Engineer: A tyrosine sits among leucines and alanines on a helix of our target, a DivIVA domain repeat protein from Actinomycetaceae.

The target is: MGKDTFKRVGPFSHGYDVDEVDSFLEKSREAYSNEDGTIDENDVRSIGFTRTRRGYDTVAVDAALDRLEAAFIHLHRANVIAEEGEQAWLLRAYEAAKSLYPRLLRPRGERFADADGWGYRKQEVDALMGRLARYFDGEAELTSQDLRQALFPEAKNSAAYDESVVDVFIERAVTVLTSVE

The starting minibinder is: MSKEVKKKIFKFLRKVLESLEKTGESFEEAFKKEFEKLSPETKEIVEELIKNPGLFRKTLLIVYLNLHR

The two are predicted to dock like this:
């Protein structure tokens, strides 16, 4: 009781540093409760922790961070609605979704920069992008969790997209879908 | 949600958004005005939709995107 927020990995495995995770979660809880803006969903998405022996199980921590990110996105929605009204939120959600379209409307194989070395195989990335486009047309189901859990085989150079550019785009799409969920 | 129910919801929400843009009235005002024009059957469908805020927000966003794309 009051010891570990998450289970620990064994002595021969590395997990997230316990003090770093606990400190971040405490700061996040305070920022959320006080609505002081010192931490937002982008901070949660970008946080990294030192790996240590017997640290926290990374799967458990990552799941908690996903829930925390969603909580901050929903808090932002509530604040926009309270301060500016539902129409303002709808317009912001629309603009964010619309901002994804320049990539979505590109032909298969041309949506993102080619990898320099190893990257995500184009076929699978393009399939997910097609599903996202159909979601916005009202013709397919897709959730923010589906986006978070997507896995892509590796490929090289012109057979692959640059991982970082794809990851940034998917993060933006996650934010958009989470905001309506 | 059946295809017929979805069509009725999309048609209604499209009219709300079009009315909003023409007159500059608030979303609430446009919604009420268009809601009162609906058949009793369609009013029940819309009332059930608004009980599910996530589905409502998702549907409204999709309709708005398709209106202006």
């Amino acid at each position: 009781m009051g010891k570990d927020t998450f289970k620990r990995v064994g002595p021969f495995s590395h997990g997230y540093d316990v003090d770093e995770v606990d400190s971040f979660l405490e700061k996040s809880r305070e920022a959320y409760s006080n609505e002081d803006g010192t931490i937002d969903e982008n901070d949660v998405r970008s946080i990294g922790f030192t790996r240590t022996r017997r640290g926290y199980d990374t799967v458990a921590v990552d799941a908690a961070l996903d829930r925390l990110e969603a909580a901050f996105i929903h808090l932002h929605r509530a604040n926009v609605i309270a301060e500016e009204g539902e129409q303002a939120w709808l317009l912001r959600a629309y603009e964010a979704a619309k901002s994804l379209y320049p990539r979505l409307l590109r032909p298969r194989g041309e949506r993102f920069a080619d990898a320099d070395g190893w990257g995500y195989r184009k076929q699978e990335v393009d399939a997910l992008m097609g599903r996202l486009a159909r979601y916005f047309d009202g013709e397919a189901e897709l959730t923010s969790q589906d986006l978070r859990q997507a896995l892509f085989p590796e490929a090289k150079n012109s057979a692959a997209y640059d991982e970082s550019v794809v990851d940034v785009f998917i993060e933006r799409a996650v934010t958009v879908l989470t905001s309506v969920e | 949600m059946s295809k017929e129910v979805k069509k009725k919801i999309f048609k209604f929400l499209r009219k709300v958004l079009e009315s909003l843009e023409k007159t500059g009235e608030s979303f609430e005002e446009a919604f009420k005005k268009e809601f009162e024009k609906l058949s009793p059957e369609t009013k029940e469908i819309v009332e059930e939709l608004i009980k599910n805020p996530g589905l409502f927000r998702k549907t409204l966003l999709i309709v708005y995107l398709n209106l202006h794309r």

How do they meet?

Analyst: The binder's fourth helix lies against that tyrosine, Tyr94. Residues numbered above 69 are the target's; the rest here are the binder's. All structures and outcomes are computed predictions, with no binding measured. Each candidate is compared with the template, the best design so far.

Engineer: What about L17Y? Leu17, in the first helix, only grazes Leu90.

Analyst: Predicted binding is improved, and this becomes the template. Tyr17 hydrogen-bonds to Gln87, so a longer side chain with a polar tip probably suits this spot.

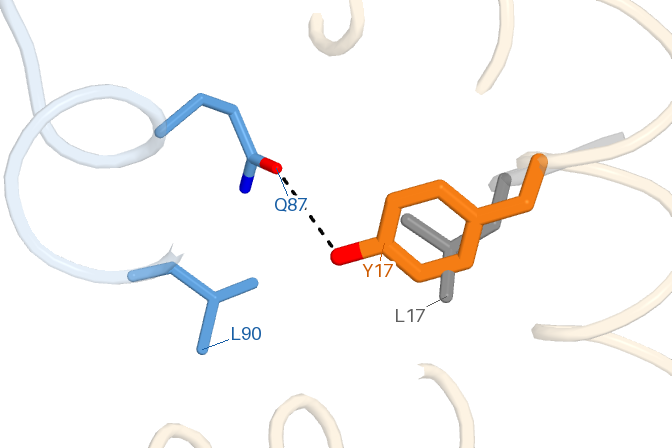
L17Y near target Gln87 and Leu90, with the old side chain gray, the new one orange and target residues blue. Only one of the repeated predictions is pictured each time, with dashes for its possible hydrogen bonds; a bond that most other predictions lack is treated as absent in the text.

Engineer: And R57K with K58M? Arg57 lies near Arg77 and hydrogen-bonds to the backbone of Val180 and Glu181. Lys58 touches Tyr135 and salt-bridges Glu141.

Analyst: The candidate ranks far worse and cannot be placed reliably. Lysine has fewer hydrogen-bond donors than arginine and methionine is uncharged, so either could be responsible.

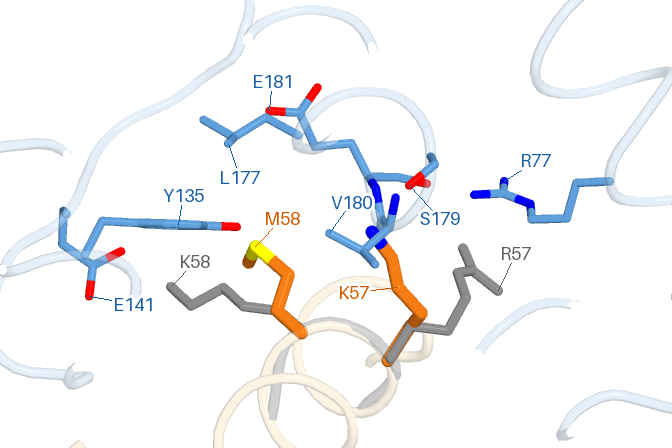
R57K and K58M laid onto the template's pose, near target Arg77, Tyr135, Glu141 and Val180.

Engineer: Suppose R57K comes with L60I and R69K? Leu60 rests against Leu90, while Arg69 hydrogen-bonds to Tyr101 and pairs with Asp137.

Analyst: Predicted binding is greatly reduced. The binder shifts, Ile60 adds Trp89, and Lys69 keeps only Asp137. The hydrogen bonds from positions 57 and 17 also vanish, which may explain the drop.

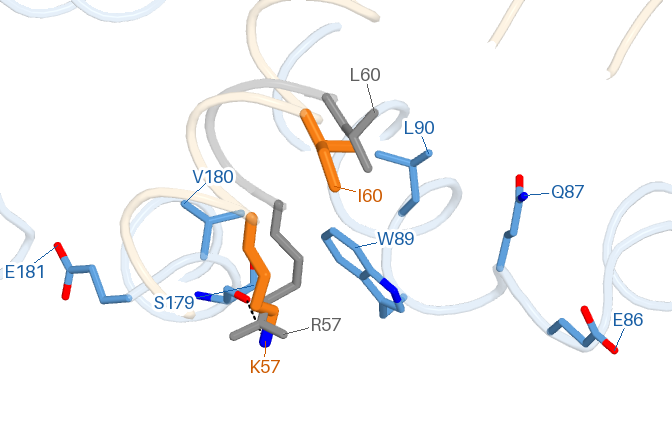
R57K and L60I near target Trp89, Leu90, Val180 and Glu181.

Engineer: How do I45A, L60Q and Y64F fare? Ile45 has no lasting target contact, Leu60 meets Leu90, and Tyr64 meets Tyr94.

Analyst: They rank better and all enter the template. Gln60 keeps Leu90 and hydrogen-bonds to Gln87, Phe64 stays against Tyr94, and Ala45 remains uninvolved. The new bond plausibly helps, but no mutation is isolated.

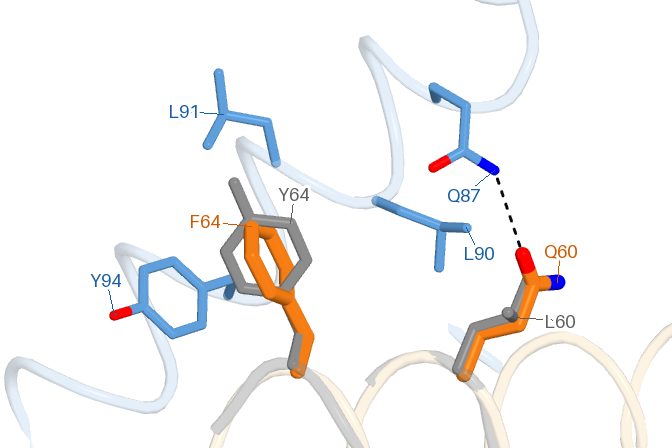
L60Q and Y64F near target Gln87, Leu90 and Tyr94.

Engineer: What does L20M do? Leu20, in the first helix, doesn't engage the target.

Analyst: Predicted binding is essentially unchanged, so Leu20 stays. Methionine doesn't engage it either.

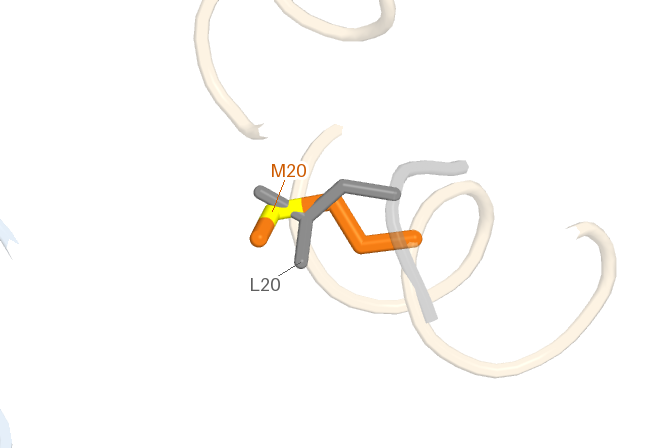
L20M, with no target residue close enough to draw.

Engineer: And K58L with L65M? Lys58 pairs with Glu141, and Leu65 nestles among Tyr94, Ala97, Tyr101 and Phe136.

Analyst: That ranks far worse. Met65 keeps those neighbours and adds Lys98, whereas Leu58 touches Tyr135 without the salt bridge. The lost charge is a likely contributor, though methionine may share the blame.

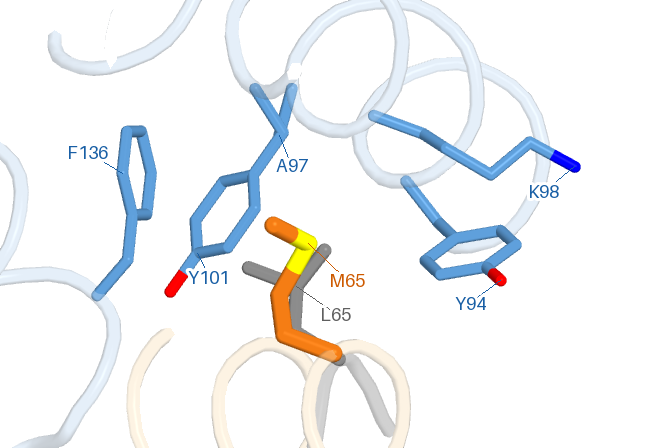
L65M among target Tyr94, Ala97, Lys98, Tyr101 and Phe136.

Engineer: Take K6A, L61A and F64W. Lys6 hydrogen-bonds to the Gly138 backbone, Leu61 sits among Ala93, Tyr94 and Val180, and Phe64 touches Tyr94.

Analyst: Predicted binding is sharply reduced. Ala6 loses its bond, Ala61 retains only Tyr94, and Trp64 spreads to Leu91 and Lys98. Asn66 also releases the Phe136 backbone. An underfilled hydrophobic patch at 61 is one possible cause.

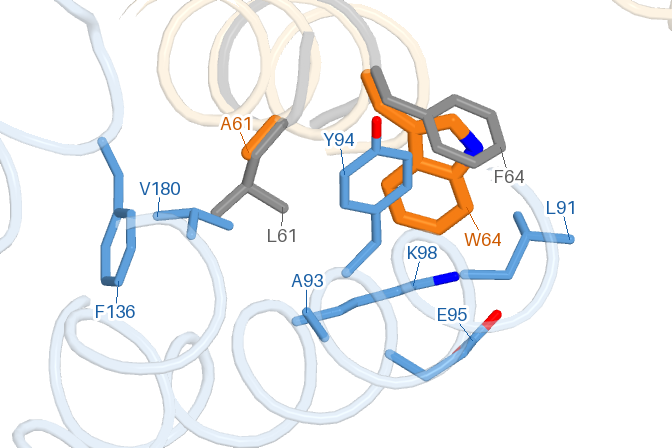
L61A and F64W near target Leu91, Ala93, Tyr94, Lys98 and Val180.

Engineer: What if L61A comes with Y17F and F27Y? Tyr17 hydrogen-bonds to Gln87, which Phe27 touches from the second helix.

Analyst: This ranks far worse, with no dependable placement. Removing the hydroxyl at 17 and shrinking Leu61 could both weaken the fit, and Tyr27 isn't cleared.

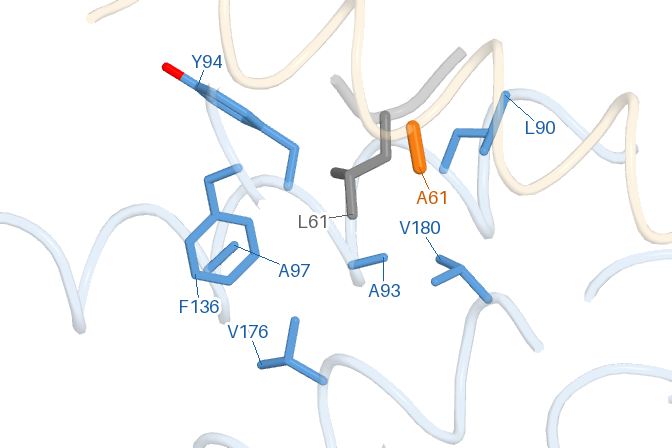
L61A near target Ala93, Tyr94 and Val180.

Engineer: And Y17R, F27Y and L61I, at those same positions facing Gln87 and the Tyr94 patch?

Analyst: Predicted binding is much reduced. Arg17 only skims the target, Tyr27 still meets Gln87, and Ile61 trades Val180 for Leu90. Lys6, Arg57 and Gln60 lose hydrogen bonds too, suggesting a widely disturbed fit.

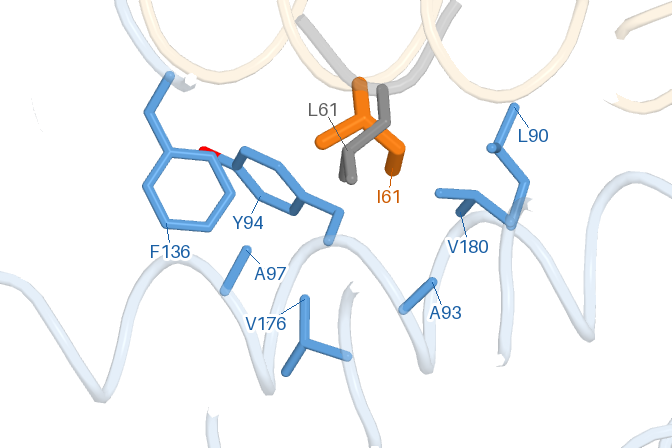
L61I near target Leu90, Ala93, Tyr94 and Val180.

Engineer: How about L65M with R69F? Leu65 sits between Tyr94 and Phe136, and the terminal Arg69 touches Tyr101 and pairs with Asp137.

Analyst: The pair ranks worse. Met65 keeps the same neighbours, Phe69 lies against Lys98 and Tyr101 without a salt bridge, and Arg57 loses its bond to Val180. The contacts don't single out a cause.

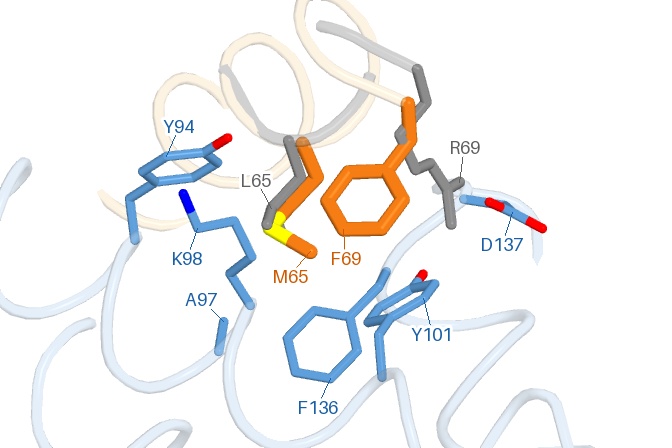
L65M and R69F near target Tyr94, Tyr101, Phe136 and Asp137.

Engineer: And F27N with L61Q? Phe27 meets Gln87, while Leu61 meets Ala93, Tyr94 and Val180.

Analyst: It ranks far worse, and its position on the target is uncertain. Burying an amide among nonpolar groups at 61 is probably costly, though losing the ring at 27 may matter too.

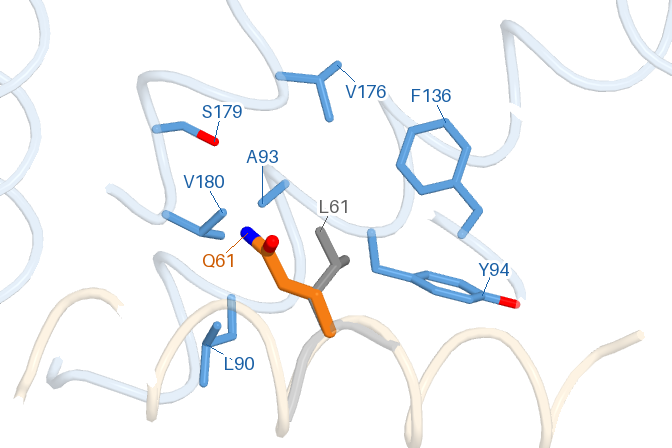
L61Q laid onto the template's pose, near target Ala93, Tyr94 and Val180.

Engineer: What about R57E with H68K? Arg57 bonds to the target's terminal backbone beside the like-charged Arg77, and His68 just brushes Tyr94.

Analyst: Predicted binding is greatly reduced. Glu57 does salt-bridge Arg77, and Lys68 touches Tyr94. But glutamate cannot donate arginine's hydrogen bonds, which may be worth more than matching charges. Lys6 also lets go of Gly138.

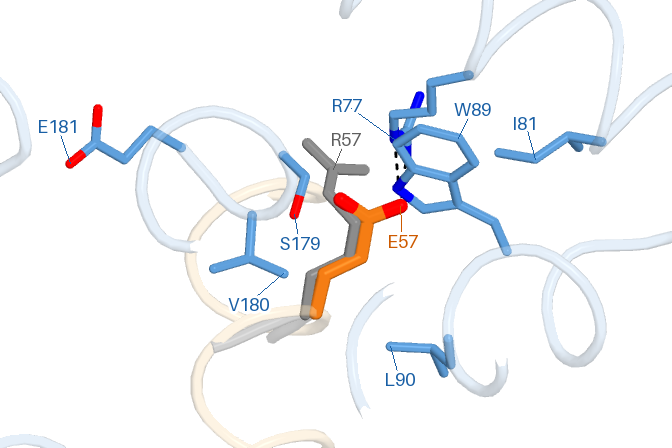
R57E near target Arg77, Val180 and Glu181.

Engineer: And R69K alone? Arg69 contacts Tyr101 and Asp137.

Analyst: It ranks about level, so arginine stays. Lys69 keeps the salt bridge but leaves Tyr101. That points to R57K or L60I as the trouble in the earlier triple mutation.

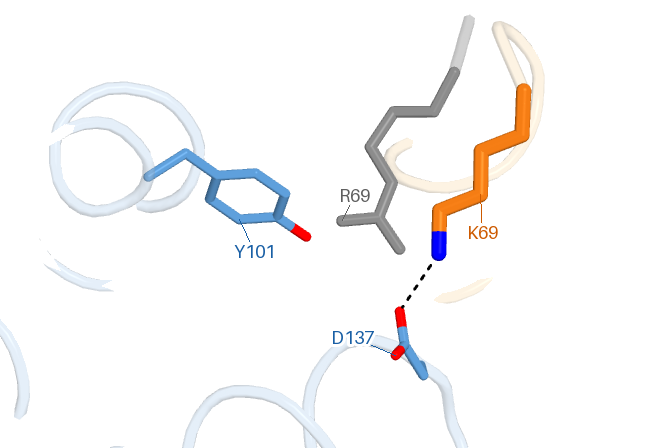
R69K near target Tyr101 and Asp137.

Engineer: What happens with F56Y and F64M? Phe56, in the fourth helix, makes no regular target contact, and Phe64 lies against Tyr94.

Analyst: Predicted binding is improved, and both join the template. Met64 reaches Leu90 as well as Tyr94, and Tyr17 settles against Gln87. Flexible methionine may fit this surface better, although Tyr56, still not engaging the target, could contribute indirectly.

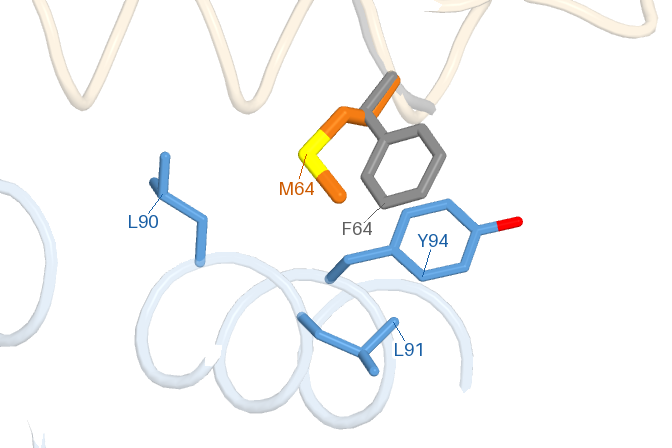
F64M near target Leu90, Leu91 and Tyr94.

Engineer: And F27G, where the ring touches Gln87?

Analyst: It ranks worse. That contact disappears, although Arg57 gains a salt bridge with Glu86. Glycine probably leaves a gap and may loosen the binder's second helix.

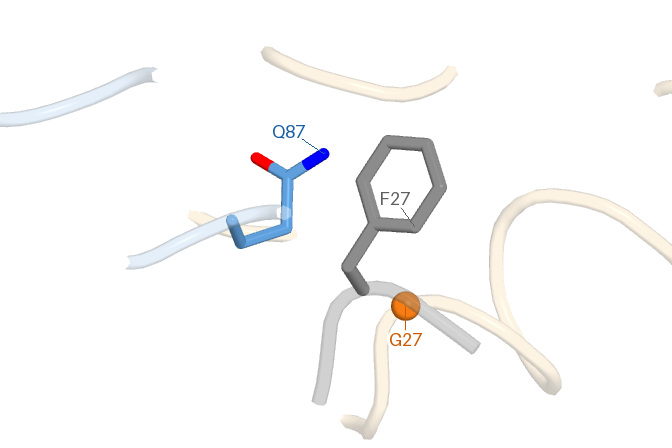
F27G near target Gln87.

Engineer: What about Y17W? Tyr17 both touches Gln87 and hydrogen-bonds to it.

Analyst: Predicted binding is reduced. Trp17 still touches Gln87, but neither it nor Gln60 hydrogen-bonds there. Tyrosine's hydroxyl and size seem better matched to that amide.

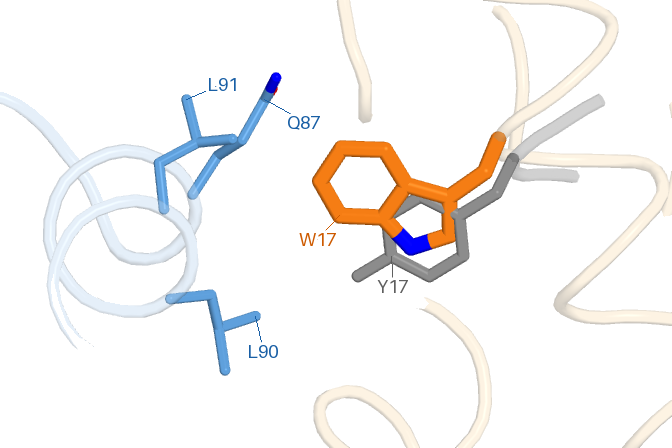
Y17W near target Gln87, Leu90 and Leu91.

Engineer: And R69G? Arg69 now just pairs with Asp137.

Analyst: Predicted binding is about unchanged, and the template stands. Gly69 gives up the salt bridge, so that bond seems dispensable. Its loss therefore probably doesn't explain the result for L65M with R69F.

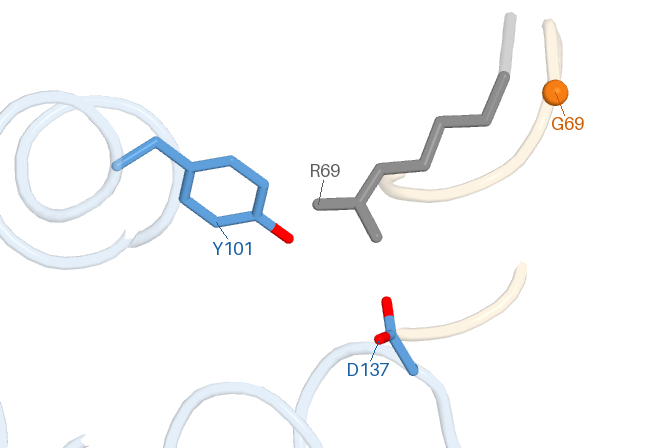
R69G near target Tyr101 and Asp137.

Engineer: Which design comes out on top?

Analyst: The one carrying L17Y, I45A, F56Y, L60Q and Y64M. It ranks far better than the start, with a confidently predicted interface.

Its sequence is: MSKEVKKKIFKFLRKVYESLEKTGESFEEAFKKEFEKLSPETKEAVEELIKNPGLYRKTQLIVMLNLHR

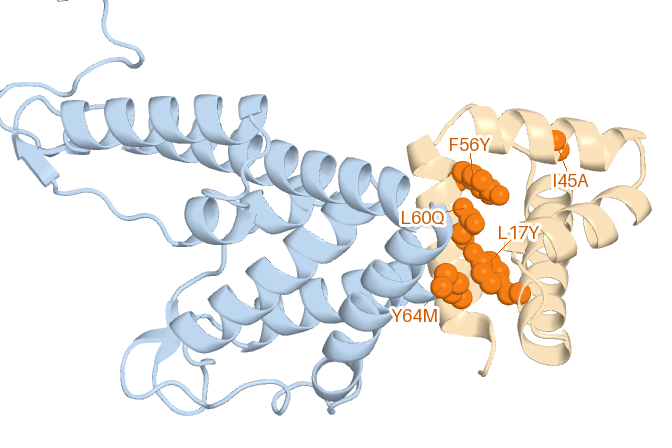
The final complex, with the target pale blue, the binder pale orange and mutated side chains as orange spheres.

Engineer: So what does this target want from a binder?

Analyst: The predictions favor a hydrophobic centre with polar edges. Leu61, Met64 and Leu65 cover the surface around target Tyr94, while Tyr17, Gln60 and Phe27 surround Gln87, the first two hydrogen-bonding to it. Arg57 holds the target's terminal backbone, and Lys58 pairs with Glu141.

They disfavor tryptophan at 17 and glycine at 27. Replacing Arg57, Lys58, Leu61 or Leu65 also looks risky, though those mutations always come in combination. Position 20 tolerates methionine, and position 69 accepts lysine or even glycine.